The target was the MRH domain of bovine protein OS-9.

Target sequence: APCLLKTKDWWTYEFCYGRHIQQYHMEDSEIKGEVLYLGYYQSAFDWDDETAKASKQHRLKRYHSQTYGNGSKCDLNGRPREAEVRFLCDEGAGISGDYIDRVDEPLSCSYVLTIRTPRLCPH

Starting binder sequence: GAPREVRELARRLKRGEITPKEFVEEVREILKRASPEEAEEHIEYLEEKAEEGVMSSSTLQPILQLYEDMKRRQ

Predicted structure:
Amino acid sequence: APCLLKTKDWWTYEFCYGRHIQQYHMEDSEIKGEVLYLGYYQSAFDWDDETAKASKQHRLKRYHSQTYGNGSKCDLNGRPREAEVRFLCDEGAGISGDYIDRVDEPLSCSYVLTIRTPRLCPH
Amino acid sequence: GAPREVRELARRLKRGEITPKEFVEEVREILKRASPEEAEEHIEYLEEKAEEGVMSSSTLQPILQLYEDMKRRQ
Repeated sequence: APCLLKTKDWWTYEFCYGRHIQQYHMEDSEIKGEVLYLGYYQSAFDWDDETAKASKQHRLKRYHSQTYGNGSKCDLNGRPREAEVRFLCDEGAGISGDYIDRVDEPLSCSYVLTIRTPRLCPH
Repeated sequence: GAPREVRELARRLKRGEITPKEFVEEVREILKRASPEEAEEHIEYLEEKAEEGVMSSSTLQPILQLYEDMKRRQ
């Protein structure tokens, strides 16, 4: 399957399902500088819907996640970059394909990618 | 002192007055004009601010890359 892309601020993020996640800077349709790896695929998990039901959260909390690790070394902490990828239902305009909804970095060099997909919507 | 421009930019970034992309672009221009000693002082200051949480690694990394490239050209 093709990789998903999202540009946020300085970086373009490239998510390749089950393989790796990269960030790189684009200018004039060219990658400038290093390509950094946020991680390589490690594992996947299915989250329990019981937590969502007990908290009265919407069914949109049901999701699948993957972990990616052993990425490019982080200059700030000396450890490899790592990422969690969360797949959530896309209840937006309907028949859109998969896309990267957001990229967060809650701690330096630890990333969370949120992927929206119609394939996880209840039906 | 010498890093006044960079300190002002970091303050504006922390306040949300400029985006991370704008911050990176401005700091890169400052580094291009700086002497080797001034550039090192700017980098040390910025590393300290990143450790304090003023900016993420995603904001600091392009600046570090430029600095390393400048050192290679010496």

All structures and outcomes described here were computed predictions, and none was checked by experiment.

## Step 1: L60F and L64K

The first step made two substitutions in binder helix 4, L60F and L64K. L60 had rested against target L76, while L64 only grazed target D75. The variant scored below the starting design, which remained the current lead. It could not be placed reliably on the target. A phenyl ring may have fitted poorly beside target L76, but the two effects could not be separated.

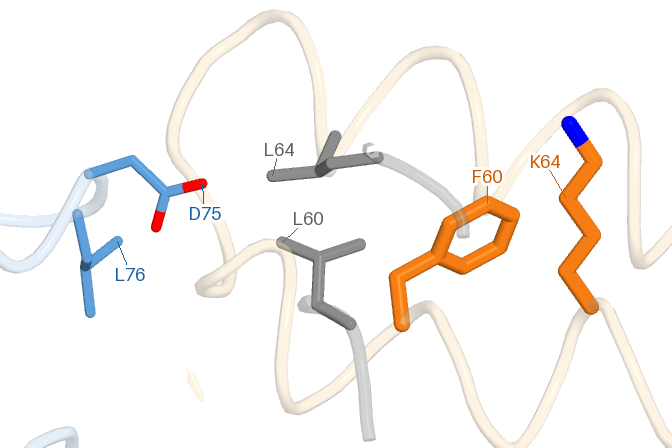
L60F and L64K near target D75 and L76, with old side chains in gray, new ones in orange and target residues in blue. Throughout, dashed lines are the polar contacts of just the one model drawn; the text goes by what most predictions agree on, which may be fewer bonds.

## Step 2: A50E

A50E replaced a helix 3 alanine whose methyl group also lay against target L76. This design scored below the current lead, and its binding position was uncertain. A longer, charged side chain was probably ill suited to a close contact with leucine.

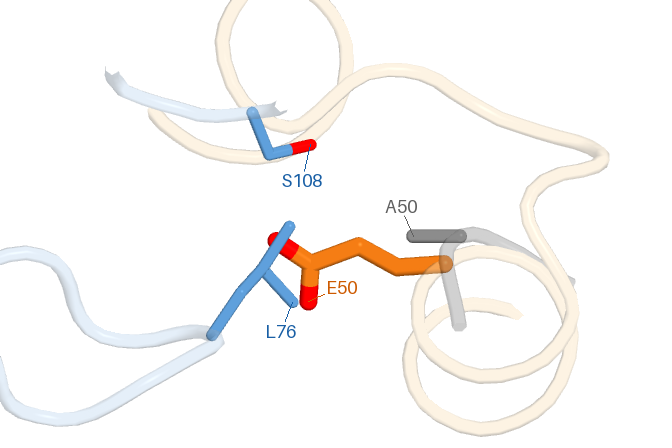
A50E overlaid on the earlier pose, with target L76 and S108.

## Step 3: S56D and S58V

S56D and S58V changed two binder serines, in a loop and in helix 4 respectively, that were hydrogen bonded to target E105. S58 also made a backbone hydrogen bond with target W11. The pair scored below the current lead and gave no dependable complex. Aspartate could have repelled target E105, and valine had no hydroxyl to offer it, so either may have contributed.

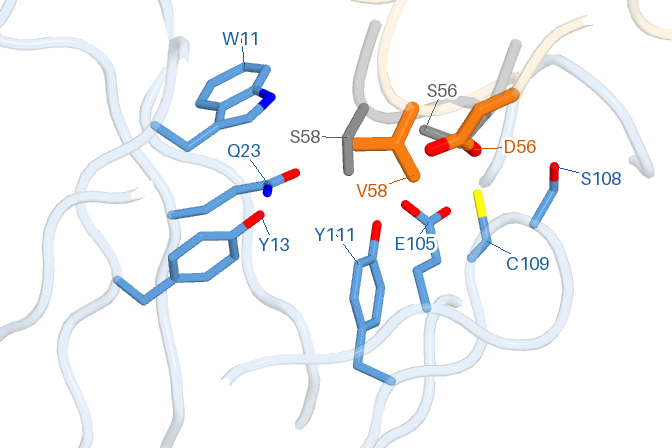
S56D and S58V overlaid on the earlier pose, with target W11, Y13, Q23, E105, S108, C109 and Y111.

## Step 4: E25R

In helix 2, E25R reversed the charge of a residue that only brushed target W10. The variant scored above the current lead and replaced it. R25 itself made no lasting contact with the target, but helix 4 changed its interactions. Binder S57 exchanged target L76 for S108, binder S58 gained a backbone hydrogen bond with target E105, and binder Q61 gained a hydrogen bond to target R81. The benefit therefore seemed indirect, perhaps reflecting a better charge match to an acidic site.

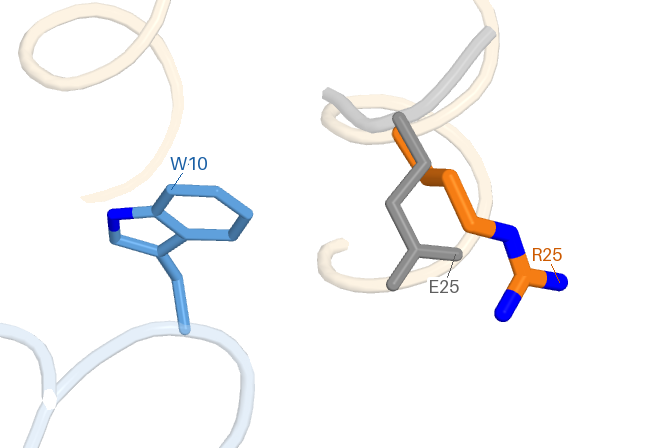
E25R beside target W10.

## Step 5: P20N and P62I

Two binder prolines were exchanged in P20N and P62I. P20, in helix 2, had touched target D9, and P62, in helix 4, had nestled against target W10 and W11. The result scored far below the current lead, with no trustworthy placement. Losing the fit between proline and the tryptophan rings was a plausible cause, although neither substitution was tested alone.

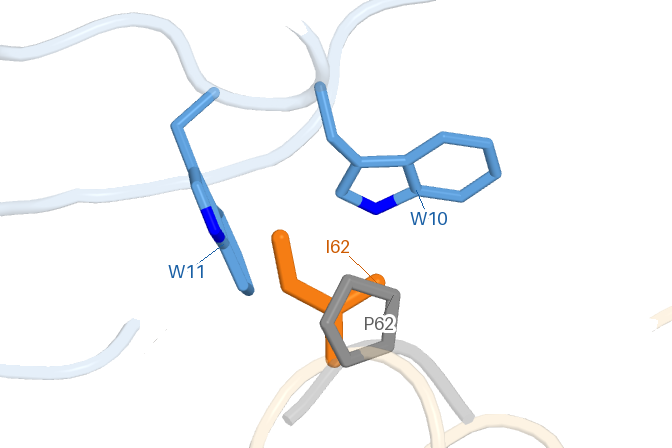
P62I overlaid on the earlier pose, with target W10 and W11.

## Step 6: Q61K

Q61K altered a helix 4 glutamine that lay across target W11 and L36 and was hydrogen bonded to target R81. The design scored far below the current lead. No reliable contacts emerged, but lysine would have replaced a neutral hydrogen bond acceptor with a positive charge near the target arginine, probably turning attraction into repulsion.

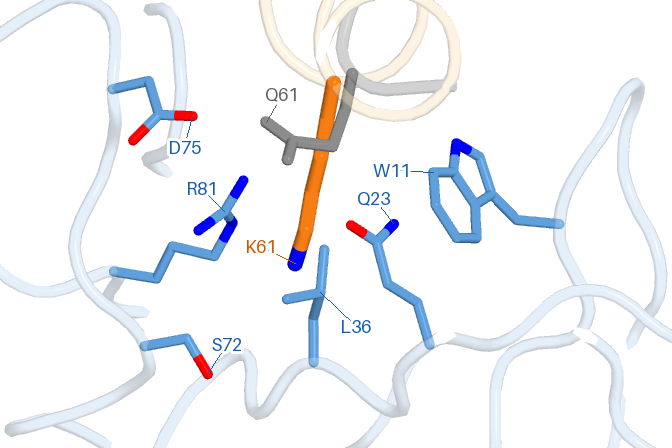
Q61K overlaid on the earlier pose, with target W11, Q23, L36, S72, D75 and R81.

## Step 7: P20R

P20R put arginine in place of the proline that touched target D9. It scored below the current lead. R20 kept that contact and added a salt bridge to the same aspartate, while binder S56 lost its hydrogen bond to target E105. The new ion pair may not have made up for that loss, or for the loss of proline's rigidity.

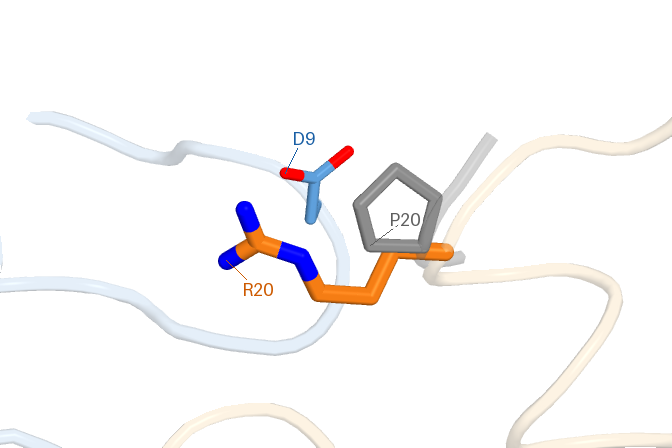
P20R beside target D9.

## Step 8: L60M and P62K

This step combined L60M, at the contact with target L76, and P62K, at the contact with target W10 and W11. Together they scored far below the current lead and left the complex poorly defined. Methionine preserved hydrophobic character, so the flexible, charged lysine seemed the likelier cause, though the pairing left this open.

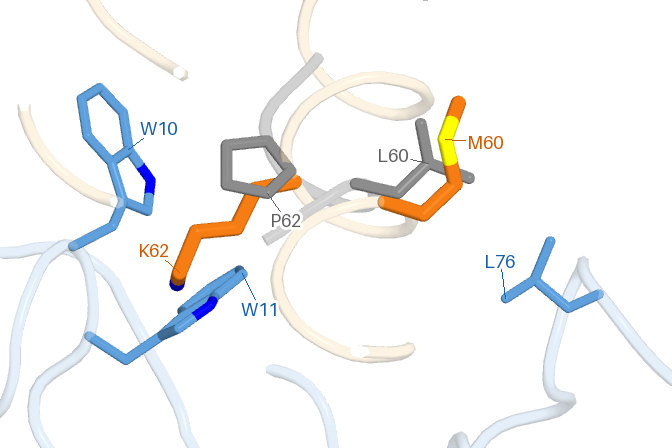
L60M and P62K overlaid on the earlier pose, with target W10, W11 and L76.

## Step 9: P62Y

P62Y alone introduced an aromatic side chain where proline had met target W10 and W11. The variant scored far below the current lead and had no convincing binding position. Although tyrosine can stack with tryptophan, it was probably a poor match for a space that suited proline's compact ring.

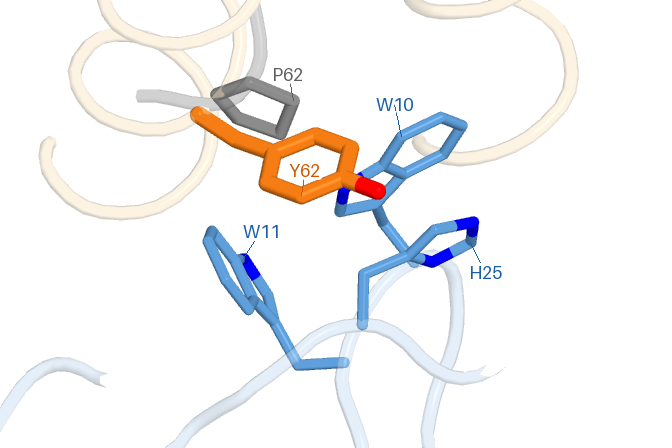
P62Y overlaid on the earlier pose, with target W10, W11 and H25.

## Step 10: P62R

With P62R, the same proline beside target W10 and W11 became arginine. This too scored far below the current lead. The model offered no firm placement, suggesting that any attraction between the cation and the aromatic rings could not replace the fit of proline.

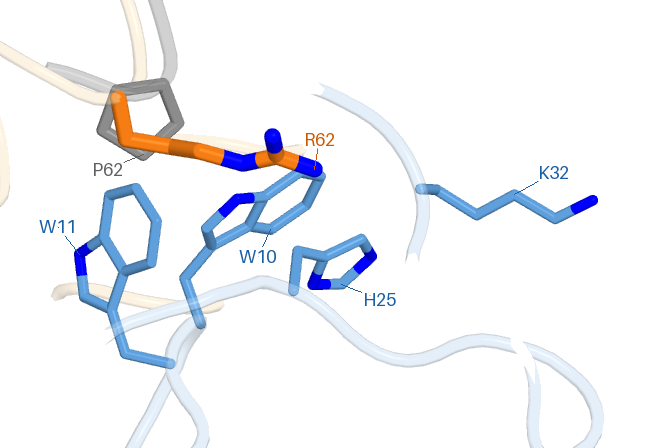
P62R overlaid on the earlier pose, with target W10, W11, H25 and K32.

## Step 11: R28Q and S57T

R28Q shortened a helix 2 residue that lay against target W10, and S57T added a methyl group to a helix 4 residue touching target S108. The combination scored far below the current lead, and its contacts could not be assigned. The cause may have been the loss of arginine against the tryptophan, crowding by the branched threonine, or both.

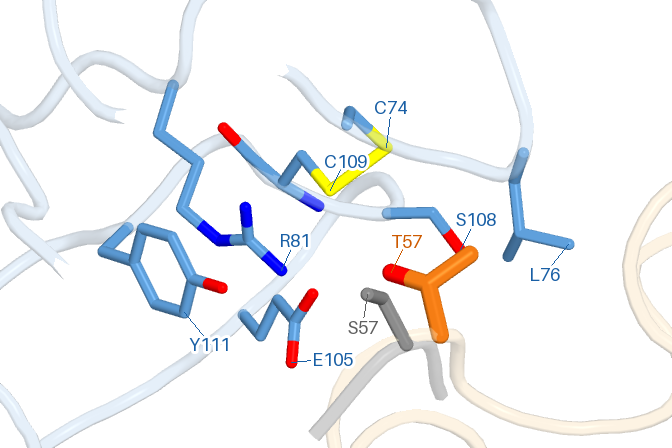
S57T overlaid on the earlier pose, with target C74, L76, R81, E105, S108, C109 and Y111.

## Step 12: S58L

S58L replaced the serine that made backbone hydrogen bonds with target W11 and E105 and a further hydrogen bond to E105. On its own, the substitution scored far below the current lead. No dependable complex was predicted. Like valine in step 3, leucine removed the hydroxyl and added nonpolar bulk, which suggested a need for a small hydrogen bond donor here.

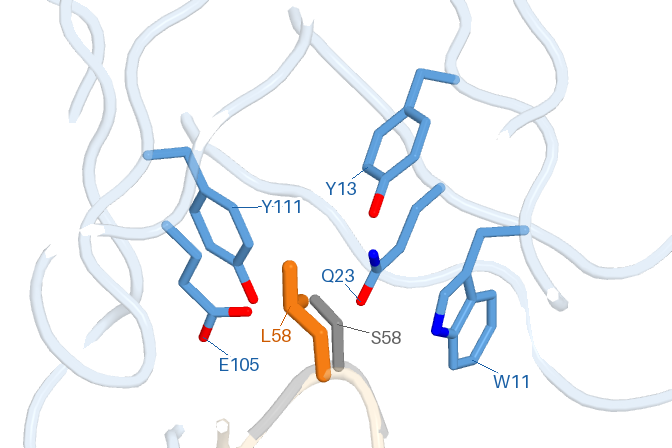
S58L overlaid on the earlier pose, with target W11, Y13, Q23, E105 and Y111.

## Step 13: P62R and Q65H

P62R, at the contact with target W10 and W11, was next paired with Q65H, one helical turn away. Q65 had made only glancing contact with target W11, E34 and L36. The design scored far below the current lead and could not be positioned with confidence. P62R alone had done likewise, so histidine provided no evident rescue, and its own effect remained unknown.

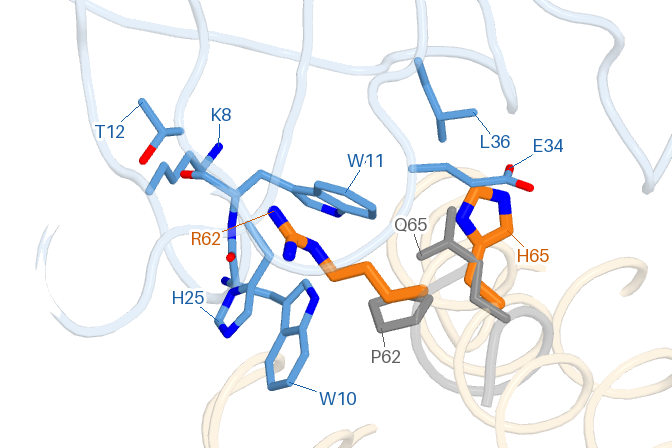
P62R and Q65H overlaid on the earlier pose, with target K8, W10, W11, T12, H25, E34 and L36.

## Step 14: E68R

Further along helix 4, E68R reversed the charge of a residue with no persistent target contact. The variant scored far above the current lead and took its place, carrying both E25R and E68R. R68 formed a salt bridge with target D75. The gain probably arose because a long, positive side chain could pair with an aspartate that glutamate would have tended to repel, extending the interface along the helix.

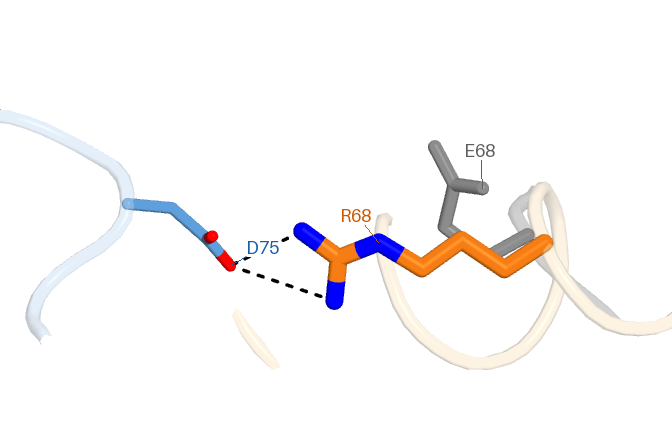
E68R beside target D75.

## Step 15: S57E and D69E

S57E and D69E both fell in helix 4. In the current lead, S57 only skimmed target C74, L76, R81, E105, S108, C109 and Y111, and binder D69 had no regular target partner. The pair scored above that design, and both substitutions were carried forward.

E57 formed a salt bridge with target R81 and settled against target L76, S108 and C109. It also came close to the like charges of target D75 and E105, and binder Q61 lost its hydrogen bond to target R81. Because binder E69 still had no steady contact, the longer reach and new ion pair of E57 were the likelier explanation, although no variant isolated them.

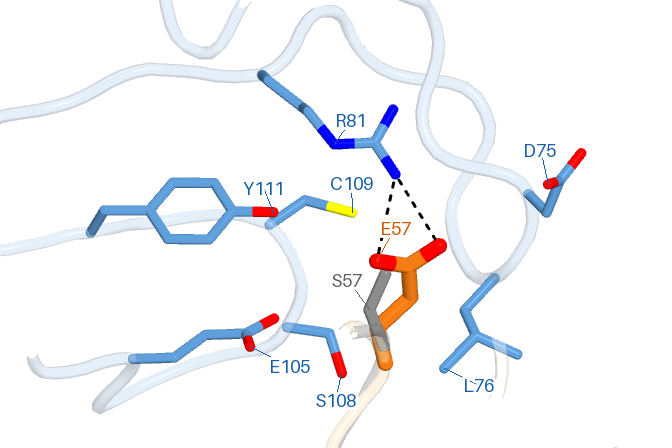
S57E among target D75, L76, R81, E105, S108, C109 and Y111.

## Step 16: L60E

L60E placed a carboxylate where leucine had leaned on target L76. It scored far below the current lead, and the binding geometry became uncertain. As with A50E, the likely problem was the exchange of a hydrophobic contact for a charge that is costly to shield from water.

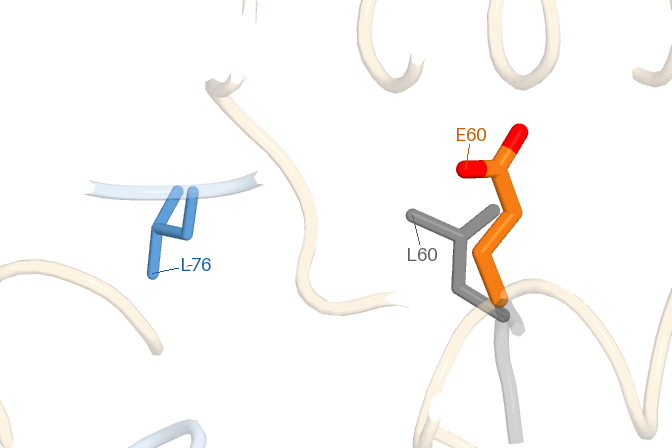
L60E beside target L76.

## Step 17: P62I and R68H

P62I and R68H changed the proline against target W10 and W11 and the arginine paired with target D75. This variant scored far below the current lead and yielded no reliable arrangement. Branched isoleucine may have fitted the tryptophans poorly, while the shorter, mostly neutral histidine was unlikely to keep the salt bridge. Their shares of the loss were unresolved.

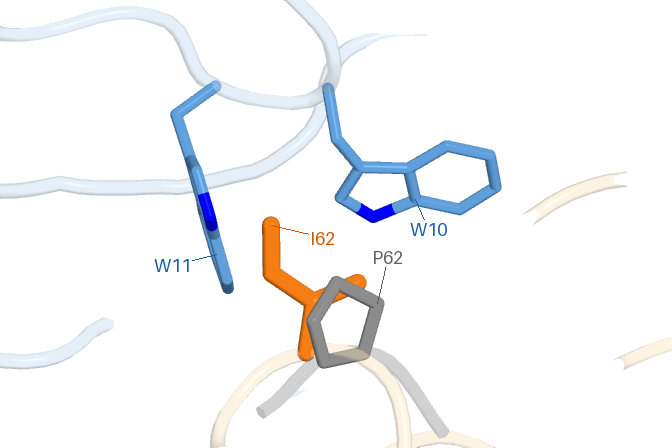
P62I overlaid on the earlier pose, with target W10 and W11.

## Step 18: P62N

P62N introduced a small polar residue at the proline contact with target W10 and W11. The substitution scored far below the current lead, again without a well-defined complex. Since asparagine is modest in size, bulk alone seemed not to explain the results at this position. Proline's nonpolar ring and constrained backbone probably both mattered.

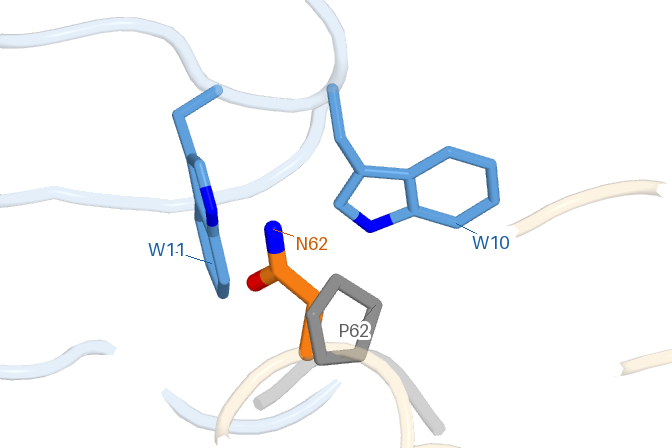
P62N overlaid on the earlier pose, with target W10 and W11.

## Final design and target preferences

The best design came from step 15. It carried E25R, S57E, E68R and D69E, and scored far above the starting design, with a confidently predicted interface.

Final binder sequence: GAPREVRELARRLKRGEITPKEFVREVREILKRASPEEAEEHIEYLEEKAEEGVMSESTLQPILQLYREMKRRQ

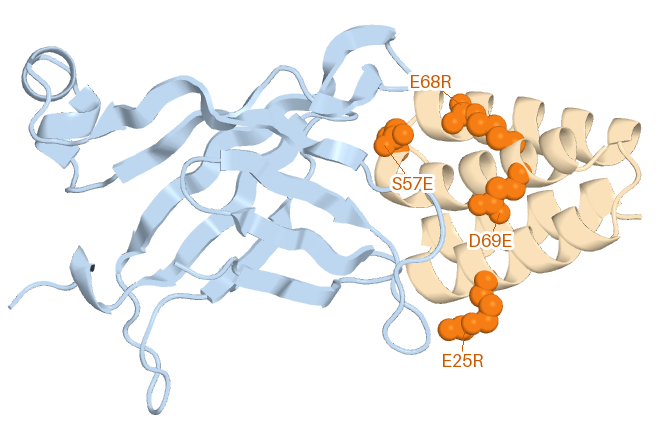
The whole final complex, with the target in pale blue, the binder in pale orange and side chains that differ from the start as orange spheres.

The predictions favored an interface carried mainly by binder helix 4. They preferred proline at 62 against target W10 and W11, a small hydroxyl side chain at 58 for target E105, and neutral glutamine at 61 across target W11 and L36. Target L76 was best matched by nonpolar binder residues, leucine at 60 and alanine at 50. In helix 2, binder P20 and K21 met target D9, while binder V24 and R28 covered target W10.

Around this core, the predictions favored well-placed charges: arginine at 68 for target D75, arginine at 25 without a direct partner, and probably glutamate at 57 for target R81. They disfavored every tested replacement of binder P62, acidic residues at 50 or 60, lysine at 61 and nonpolar bulk at 58. Arginine at 20 was also disfavored despite its salt bridge, so a new ion pair did not by itself ensure better predicted binding.